# Mutating a minibinder against bacterial glutaredoxin

The target is a bacterial glutaredoxin: MSQSPAITVYTTNACPYCVRAKALLEARGIAYEEVNLGRDPETRLELSQRTGMMTFPQILVGDTVVGGFDELAAADRSGRLSEIIAA

The starting binder is a helical miniprotein of 74 residues: SPALERSARLLLKVLRNLEKSPRYGAWARFARERVERAIASGSEARTRRVVNDVWQMLYDVLDPEDVEALANMD

Structure prediction before any mutation:
């Protein structure tokens, strides 16, 4: 039985790049958890302090920050995303 | 760039006023410190990126009329 590290996509409302990130993962059959932070400044701050990012989406594999949509797309094109899910 | 300097100055004013908010103050301080660090780096490219990102996030958490009110506070 293969196990994949957990993928978490932190999102906000009215976030086109969040939609695109989720669509990419779904097209690849990759399971992920979505955590929508809405407009809540406390939860946004806590995340930003952990990741060093202020913009959304914020995509993590386990505790490792992948980045936003551009970084996810680059990982997909390079084959790194396939490696992550095969691990 | 004079336009970037004006935008950063306005953003810092808005953030300093928002820091007074019980709900938003800690977030606003974090954002202001990031803007100030970007300016201190001497990199126009980094400053532009950070200023634009913070403006975007500010409008994501606040209604536009609240942002304008903060910009007009003394």
């Amino acid at each position: 039985m293969s196990q994949s590290p957990a993928i978490t996509v932190y999102t906000t409302n009215a976030c086109p790049y969040c939609v695109r990130a989720k669509a990419l993962l779904e097209a690849r059959g990759i399971a992920y958890e979505e955590v929508n932070l809405g407009r809540d400044p406390e939860t946004r701050l806590e995340l930003s302090q952990r990741t060093g990012m202020m913009t959304f989406p914020q995509i993590l594999v386990g505790d490792t920050v992948v980045g936003g949509f551009d970084e996810l797309a680059a990982a997909d094109r390079s084959g790194r995303l396939s490696e992550i899910i095969a691990a | 760039s004079p336009a970037l300097e004006r935008s950063a100055r306005l953003l810092l004013k808005v953030l300093r006023n928002l820091e007074k908010s019980p709900r938003y103050g800690a977030w606003a301080r974090f954002a202001r410190e990031r803007v100030e660090r970007a300016i201190a780096s001497g990199s126009e490219a980094r400053t532009r990126r950070v200023v634009n990102d913070v403006w975007q996030m500010l409008y994501d958490v606040l209604d536009p009329e609240d942002v304008e009110a903060l910009a007009n506070m003394d």

The site centres on a helical stretch of the target bearing P41, R44, L45, S48 and Q49, with loops supplying T12, R39, G52, M54, T55 and F56. Helix 2 of the binder lays Y24, W27 and F30 along a largely nonpolar strip running from target P41 through L45 to M54. Helix 3 and the loop after it bring binder D60 and D63 up to target R44 and R39.

All structures and effects on binding described here are computed, not measured. Each variant is built on and compared with the reference, meaning the best design so far.

1. V54M+D60E+D63W changes helix 3 and the following loop. In the starting binder, V54 grazes target M54 and D63 forms a salt bridge with target R39. Binder D60 has a hydrogen bond to target T12, a backbone hydrogen bond to R39 and a salt bridge with R44. Predicted affinity for this variant is severely compromised. No reliable bound arrangement emerges, so its contacts are unknown. Tryptophan cannot replace a salt bridge, and the longer glutamate may misplace its charge, but the three effects cannot be separated.

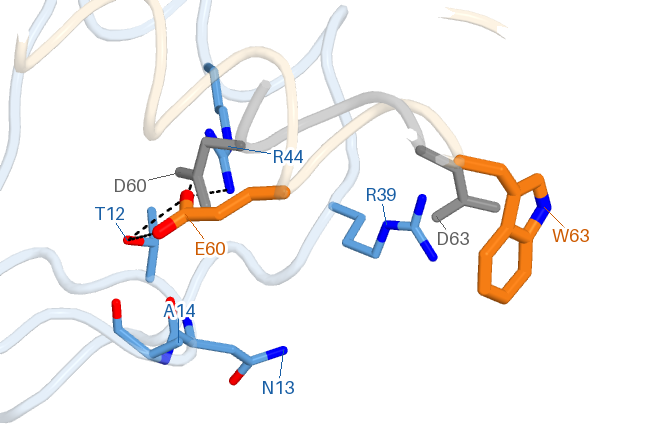
D60E and D63W near target T12, N13, A14, R39 and R44, with old side chains in gray, new ones in orange and target residues in blue. Each close-up shows one of several predicted models, with close polar atoms joined by dashes; the text follows the consensus of the predictions, so the two can differ.

2. F30M replaces a helix 2 ring that rests against target L45, S48, Q49 and M54. Given F30M, the variant is expected to fall far short of the reference in binding the target. It cannot be placed on the site with confidence. Methionine is also hydrophobic, which suggests that this broad patch needs the flat, rigid surface of a ring as well as nonpolar character.

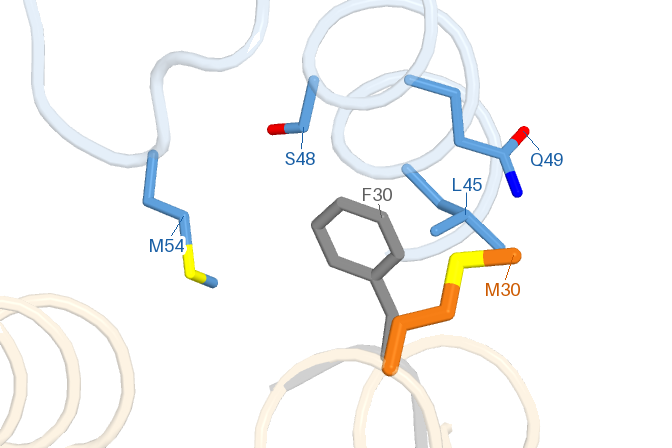
F30M, overlaid on the reference pose, with target L45, S48, Q49 and M54.

3. Y24L alters the start of helix 2, where the tyrosine leans on target P41. What happens to predicted binding is that it goes down sharply, and the geometry of the complex becomes uncertain. Aromatic rings often stack well against proline, and a branched leucine probably cannot offer an equivalent face.

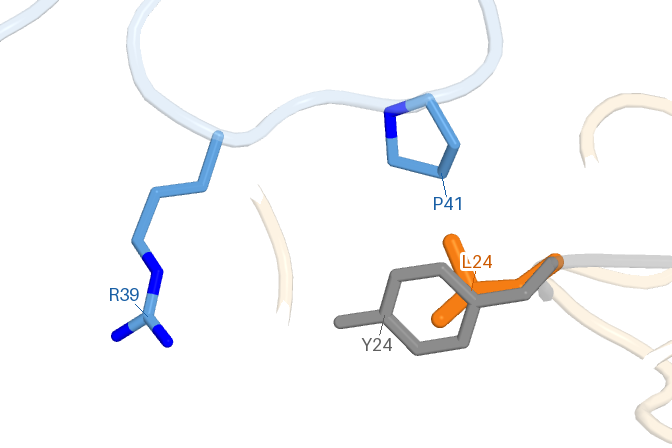
Y24L, overlaid on the reference pose, with target R39 and P41.

4. R23K+R34P+V61E spans three parts of the binder. R23, in a loop, touches target P41, while R34 in helix 2 hydrogen-bonds to the backbone of target G52 and lies against M54. V61 in helix 3 contacts target R44 and makes a backbone hydrogen bond to R39. Here the mutations greatly lower computed binding, leaving no dependable picture of the interface. Proline may disrupt helix 2 as well as remove a hydrogen bond, and glutamate puts charge at a packing position, though no single mutation can be blamed.

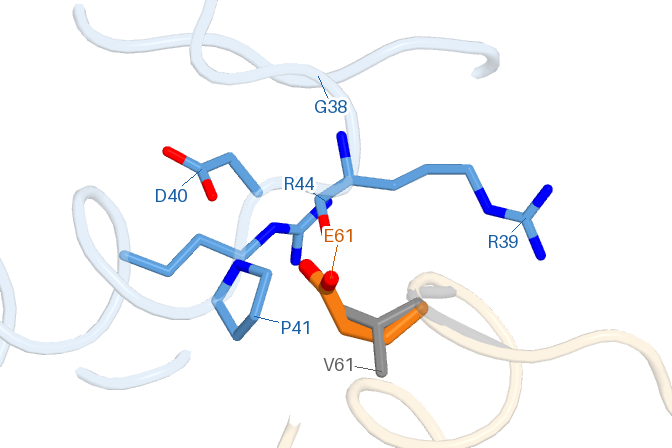
V61E, overlaid on the reference pose, with target G38, R39, D40, P41 and R44.

5. D60T changes only the helix 3 aspartate that links target T12, R39 and R44. Following D60T, modelled binding is greatly reduced, and the binder has no clear placement. Threonine can form hydrogen bonds but carries no charge, so losing the salt bridge to target R44 is a likely cause. The starting design remains the reference.

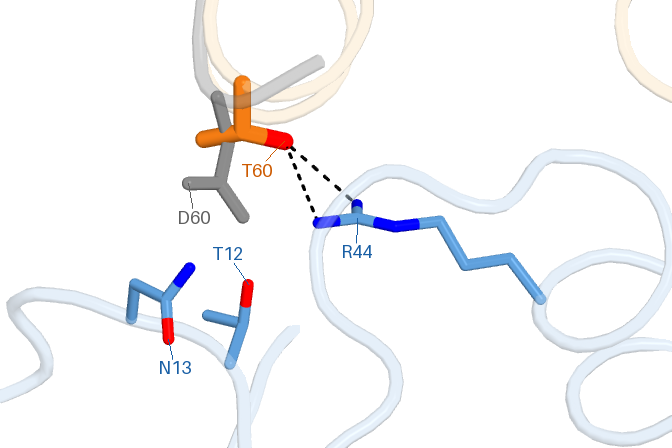
D60T with target T12, N13 and R44.

6. W27L puts a smaller side chain in helix 2, where tryptophan contacts target P41, L45 and M54. The predicted grip of the W27L variant on the target tightens. L27 keeps P41 and L45 but gives up M54, and binder M57 loses its contacts with target T55 and F56. Those losses do not explain a gain, although leucine may fit the available space more comfortably than the bulky indole. W27L is carried forward in the new reference.

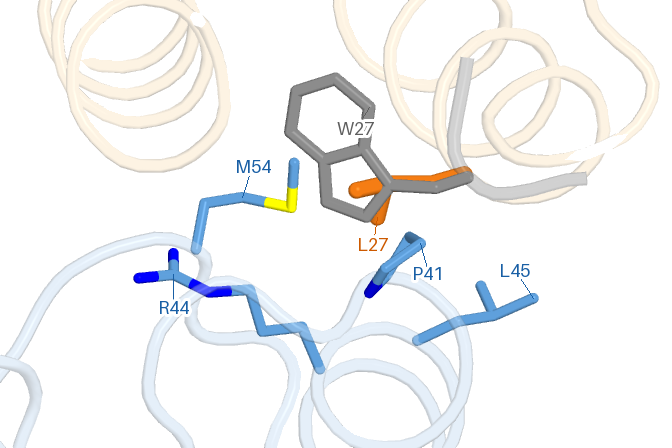
W27L with target P41, R44, L45 and M54.

7. Y24F+V54A+Q56E removes the hydroxyl from the ring on target P41 and changes two helix 3 residues. Binder V54 only brushes target M54, and binder Q56 hardly reaches target T55. Predicted affinity for this combination is improved. F24 still sits on P41, while binder A54 now packs against target M54 and E56 against target T55. A smaller residue at binder position 54 may let helix 3 settle closer, but the credit belongs to the set. All three mutations join the reference.

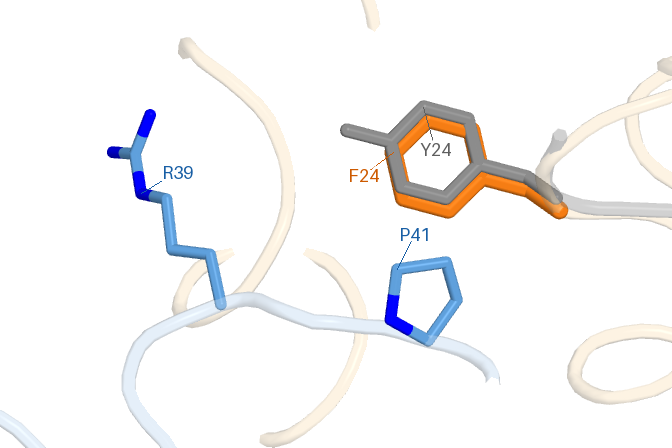
Y24F with target R39 and P41.

8. F30I puts a branched aliphatic side chain in place of the ring spanning target L45, S48, Q49 and M54. Given F30I, the variant is expected to bind far less well than the reference. I30 reaches only L45, and binder A54 loses touch with target M54. New packing of binder L27 on target R44 and of D60 on target T12 does not compensate. As with methionine, the likely problem is that the side chain cannot cover the patch as a ring does.

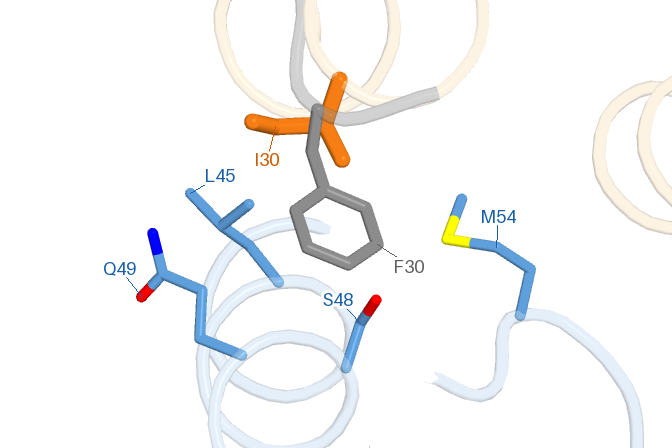
F30I with target L45, S48, Q49 and M54.

9. T47I changes a helix 3 residue that has no lasting contact with the target. With this mutation, computed binding stays about where it was. I47 does not engage the target either, which probably explains the indifference. A salt bridge appears elsewhere, between binder R49 and target E71, without evident benefit. The mutation is not kept.

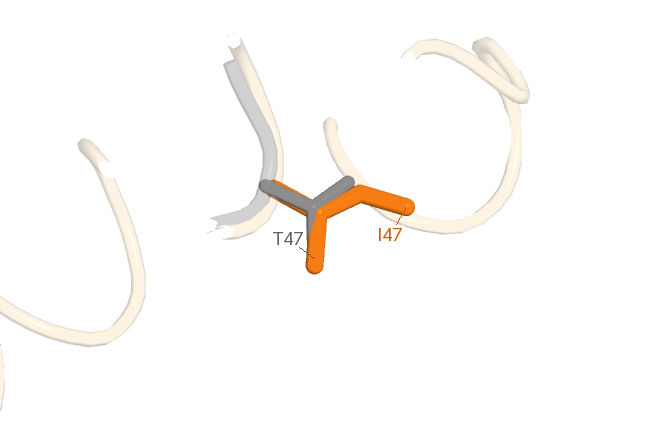
T47I, with no target residue near enough to be drawn.

10. F30Y adds a hydroxyl to the helix 2 ring that lies across target L45, S48, Q49 and M54. Here the mutation raises predicted binding. Y30 retains all of that packing and adds a hydrogen bond to the backbone of target S48. Elsewhere, binder D60 gains packing against target T12, and R34 loses its packing against target G52. The gain plausibly comes from keeping the aromatic surface while giving its tip a polar partner. F30Y becomes part of the reference.

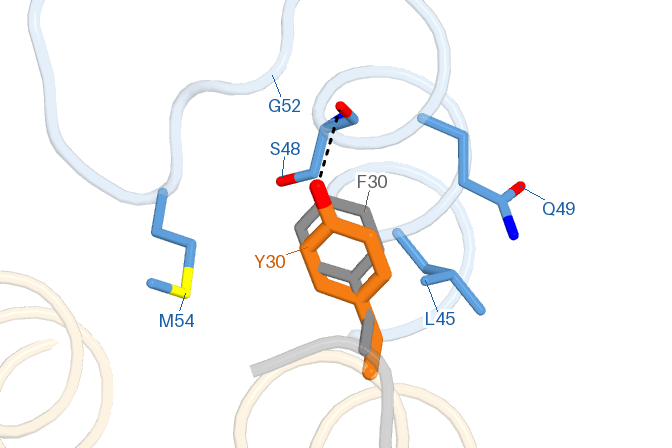
F30Y with target L45, S48, Q49, G52 and M54.

11. R37A trims a helix 2 arginine that makes no persistent contact with the target. Following R37A, modelled binding is essentially unaltered. Alanine also makes no steady contact, and it suits a helix well, so the change probably disturbs neither the interface nor the fold. The reference keeps R37.

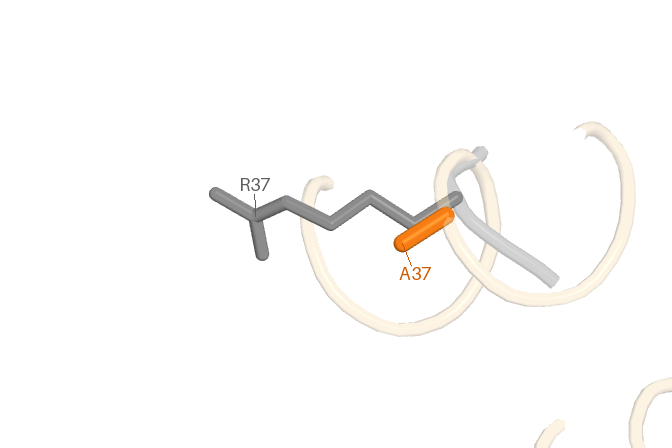
R37A, with no target residue within drawing range.

12. A26V enlarges a helix 2 residue that just skims target L45. The grip of the A26V variant is predicted to loosen. V26 does pack against L45, so the contacts alone do not account for the result. Valine favors helices less than alanine does and may crowd its neighbors, and either cost could outweigh the added contact. A26 stays.

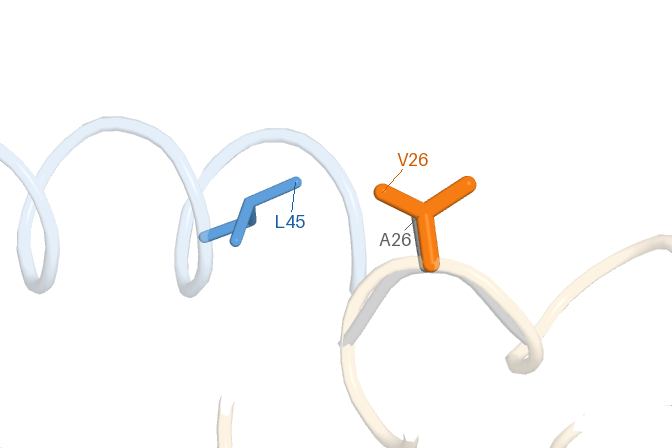
A26V with target L45.

13. A31R+D53E+D63F changes three binder positions. A31 in helix 2 lightly touches target M54, D53 in helix 3 rests on target T55, and D63 in the loop pairs with target R39. Computed affinity for this set is badly compromised, with no trustworthy bound structure. A large charged residue beside the target methionine and the loss of the R39 salt bridge are both plausible causes, but neither is tested alone.

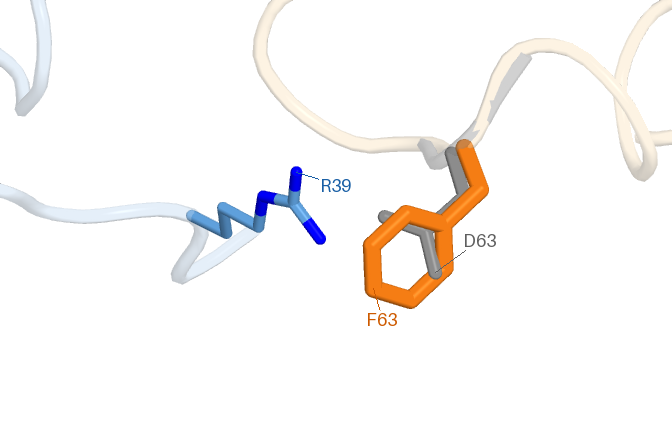
D63F, overlaid on the reference pose, with target R39.

14. Y30S+D53Q+D63Y replaces the tyrosine that covers target L45, S48, Q49 and M54 and bonds to the S48 backbone. It also replaces the aspartates facing target T55 and R39. Given these mutations, the variant is expected to trail the reference in binding by a wide margin, and its position on the target is unresolved. Serine is probably too small to do the work of the ring, in line with the other nonaromatic residues at position 30. Removing two negative charges may also contribute.

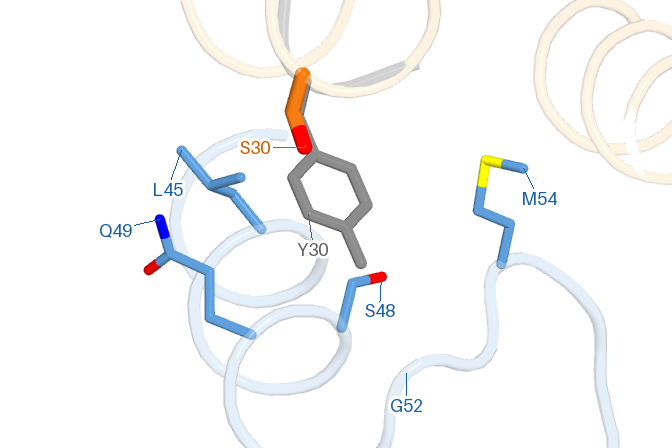
Y30S, overlaid on the reference pose, with target L45, S48, Q49, G52 and M54.

15. L27V shortens the helix 2 side chain that meets target P41 and L45. What happens to predicted binding is a steep drop. V27 touches the same residues, so a change of partners is not the explanation. Valine branches right next to the backbone, and it may fill the space less snugly or make the helix less stable. L27 is retained.

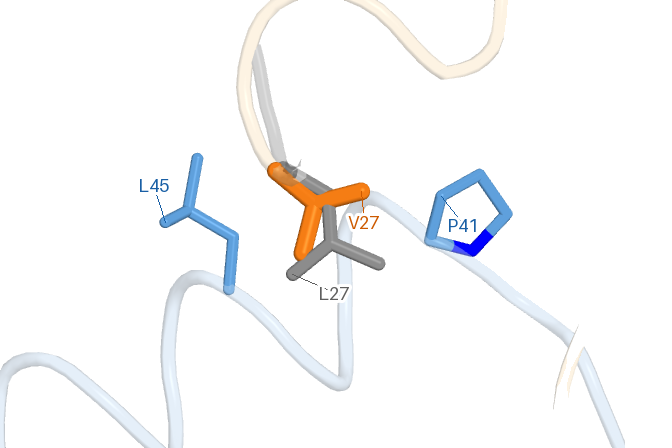
L27V with target P41 and L45.

16. R23L+F24Y+L27F changes three binder residues that all touch target P41, with L27 also contacting target L45. Here the combination lowers modelled binding substantially. L23 and Y24 stay on P41, but F27 leaves it and lies against target R44 and L45. Binder R34 no longer packs against target M54, nor D60 against target T12. A ring at position 27 may shift the interface, consistent with leucine outperforming tryptophan, although the other two mutations could share the blame. The reference is unchanged.

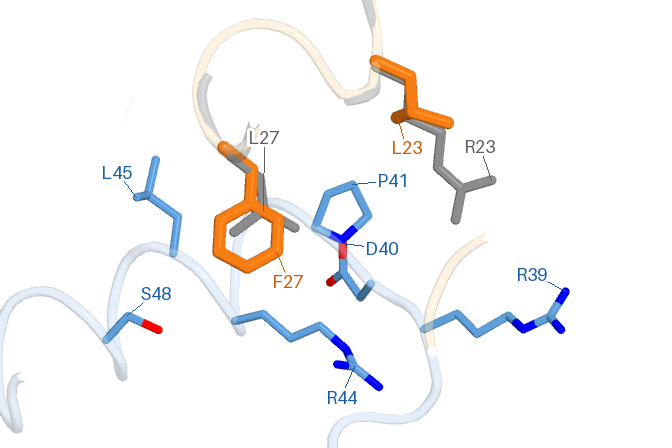
L27F and R23L with target R39, D40, P41, R44, L45 and S48.

The best design overall is variant 10, which carries Y24F+W27L+F30Y+V54A+Q56E. It is predicted to bind far better than the starting design, and its interface is modelled with confidence.

Its sequence is: SPALERSARLLLKVLRNLEKSPRFGALARYARERVERAIASGSEARTRRVVNDAWEMLYDVLDPEDVEALANMD

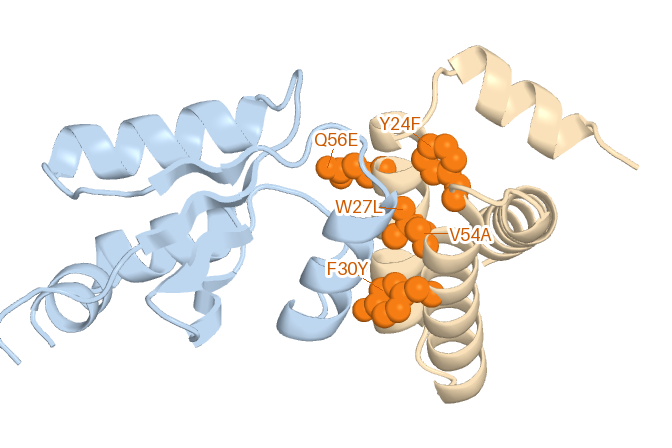
The whole final complex, with the target in pale blue, the binder in pale orange and side chains that differ from the start as orange spheres.

Against this target, the predictions favor a binder whose helix 2 matches the shape of the strip formed by target P41, L45 and M54. That means an aromatic ring at binder position 24 to lie on P41, and leucine at 27 to fit against P41 and L45. At position 30, tyrosine does best, covering target L45, S48, Q49 and M54 while hydrogen-bonding to the S48 backbone.

Beside this core, the predictions favor aspartate at binder position 60 to engage target T12 and R44. The best design also keeps R34 bonded to the backbone of target G52, D63 paired with target R39, and R23, D53 and V61 against target P41, T55 and R44, respectively. These residues are changed only in combinations, so their individual worth is uncertain, as is that of binder A54 and E56.

The predictions argue against nonaromatic residues at binder position 30, leucine at 24, valine or a bulky ring at 27, valine at 26 and threonine at 60. The mutations tried away from the interface, at 37 and 47, make little difference. Overall, a side chain's fit appears to matter more to predicted binding than how many target residues it touches.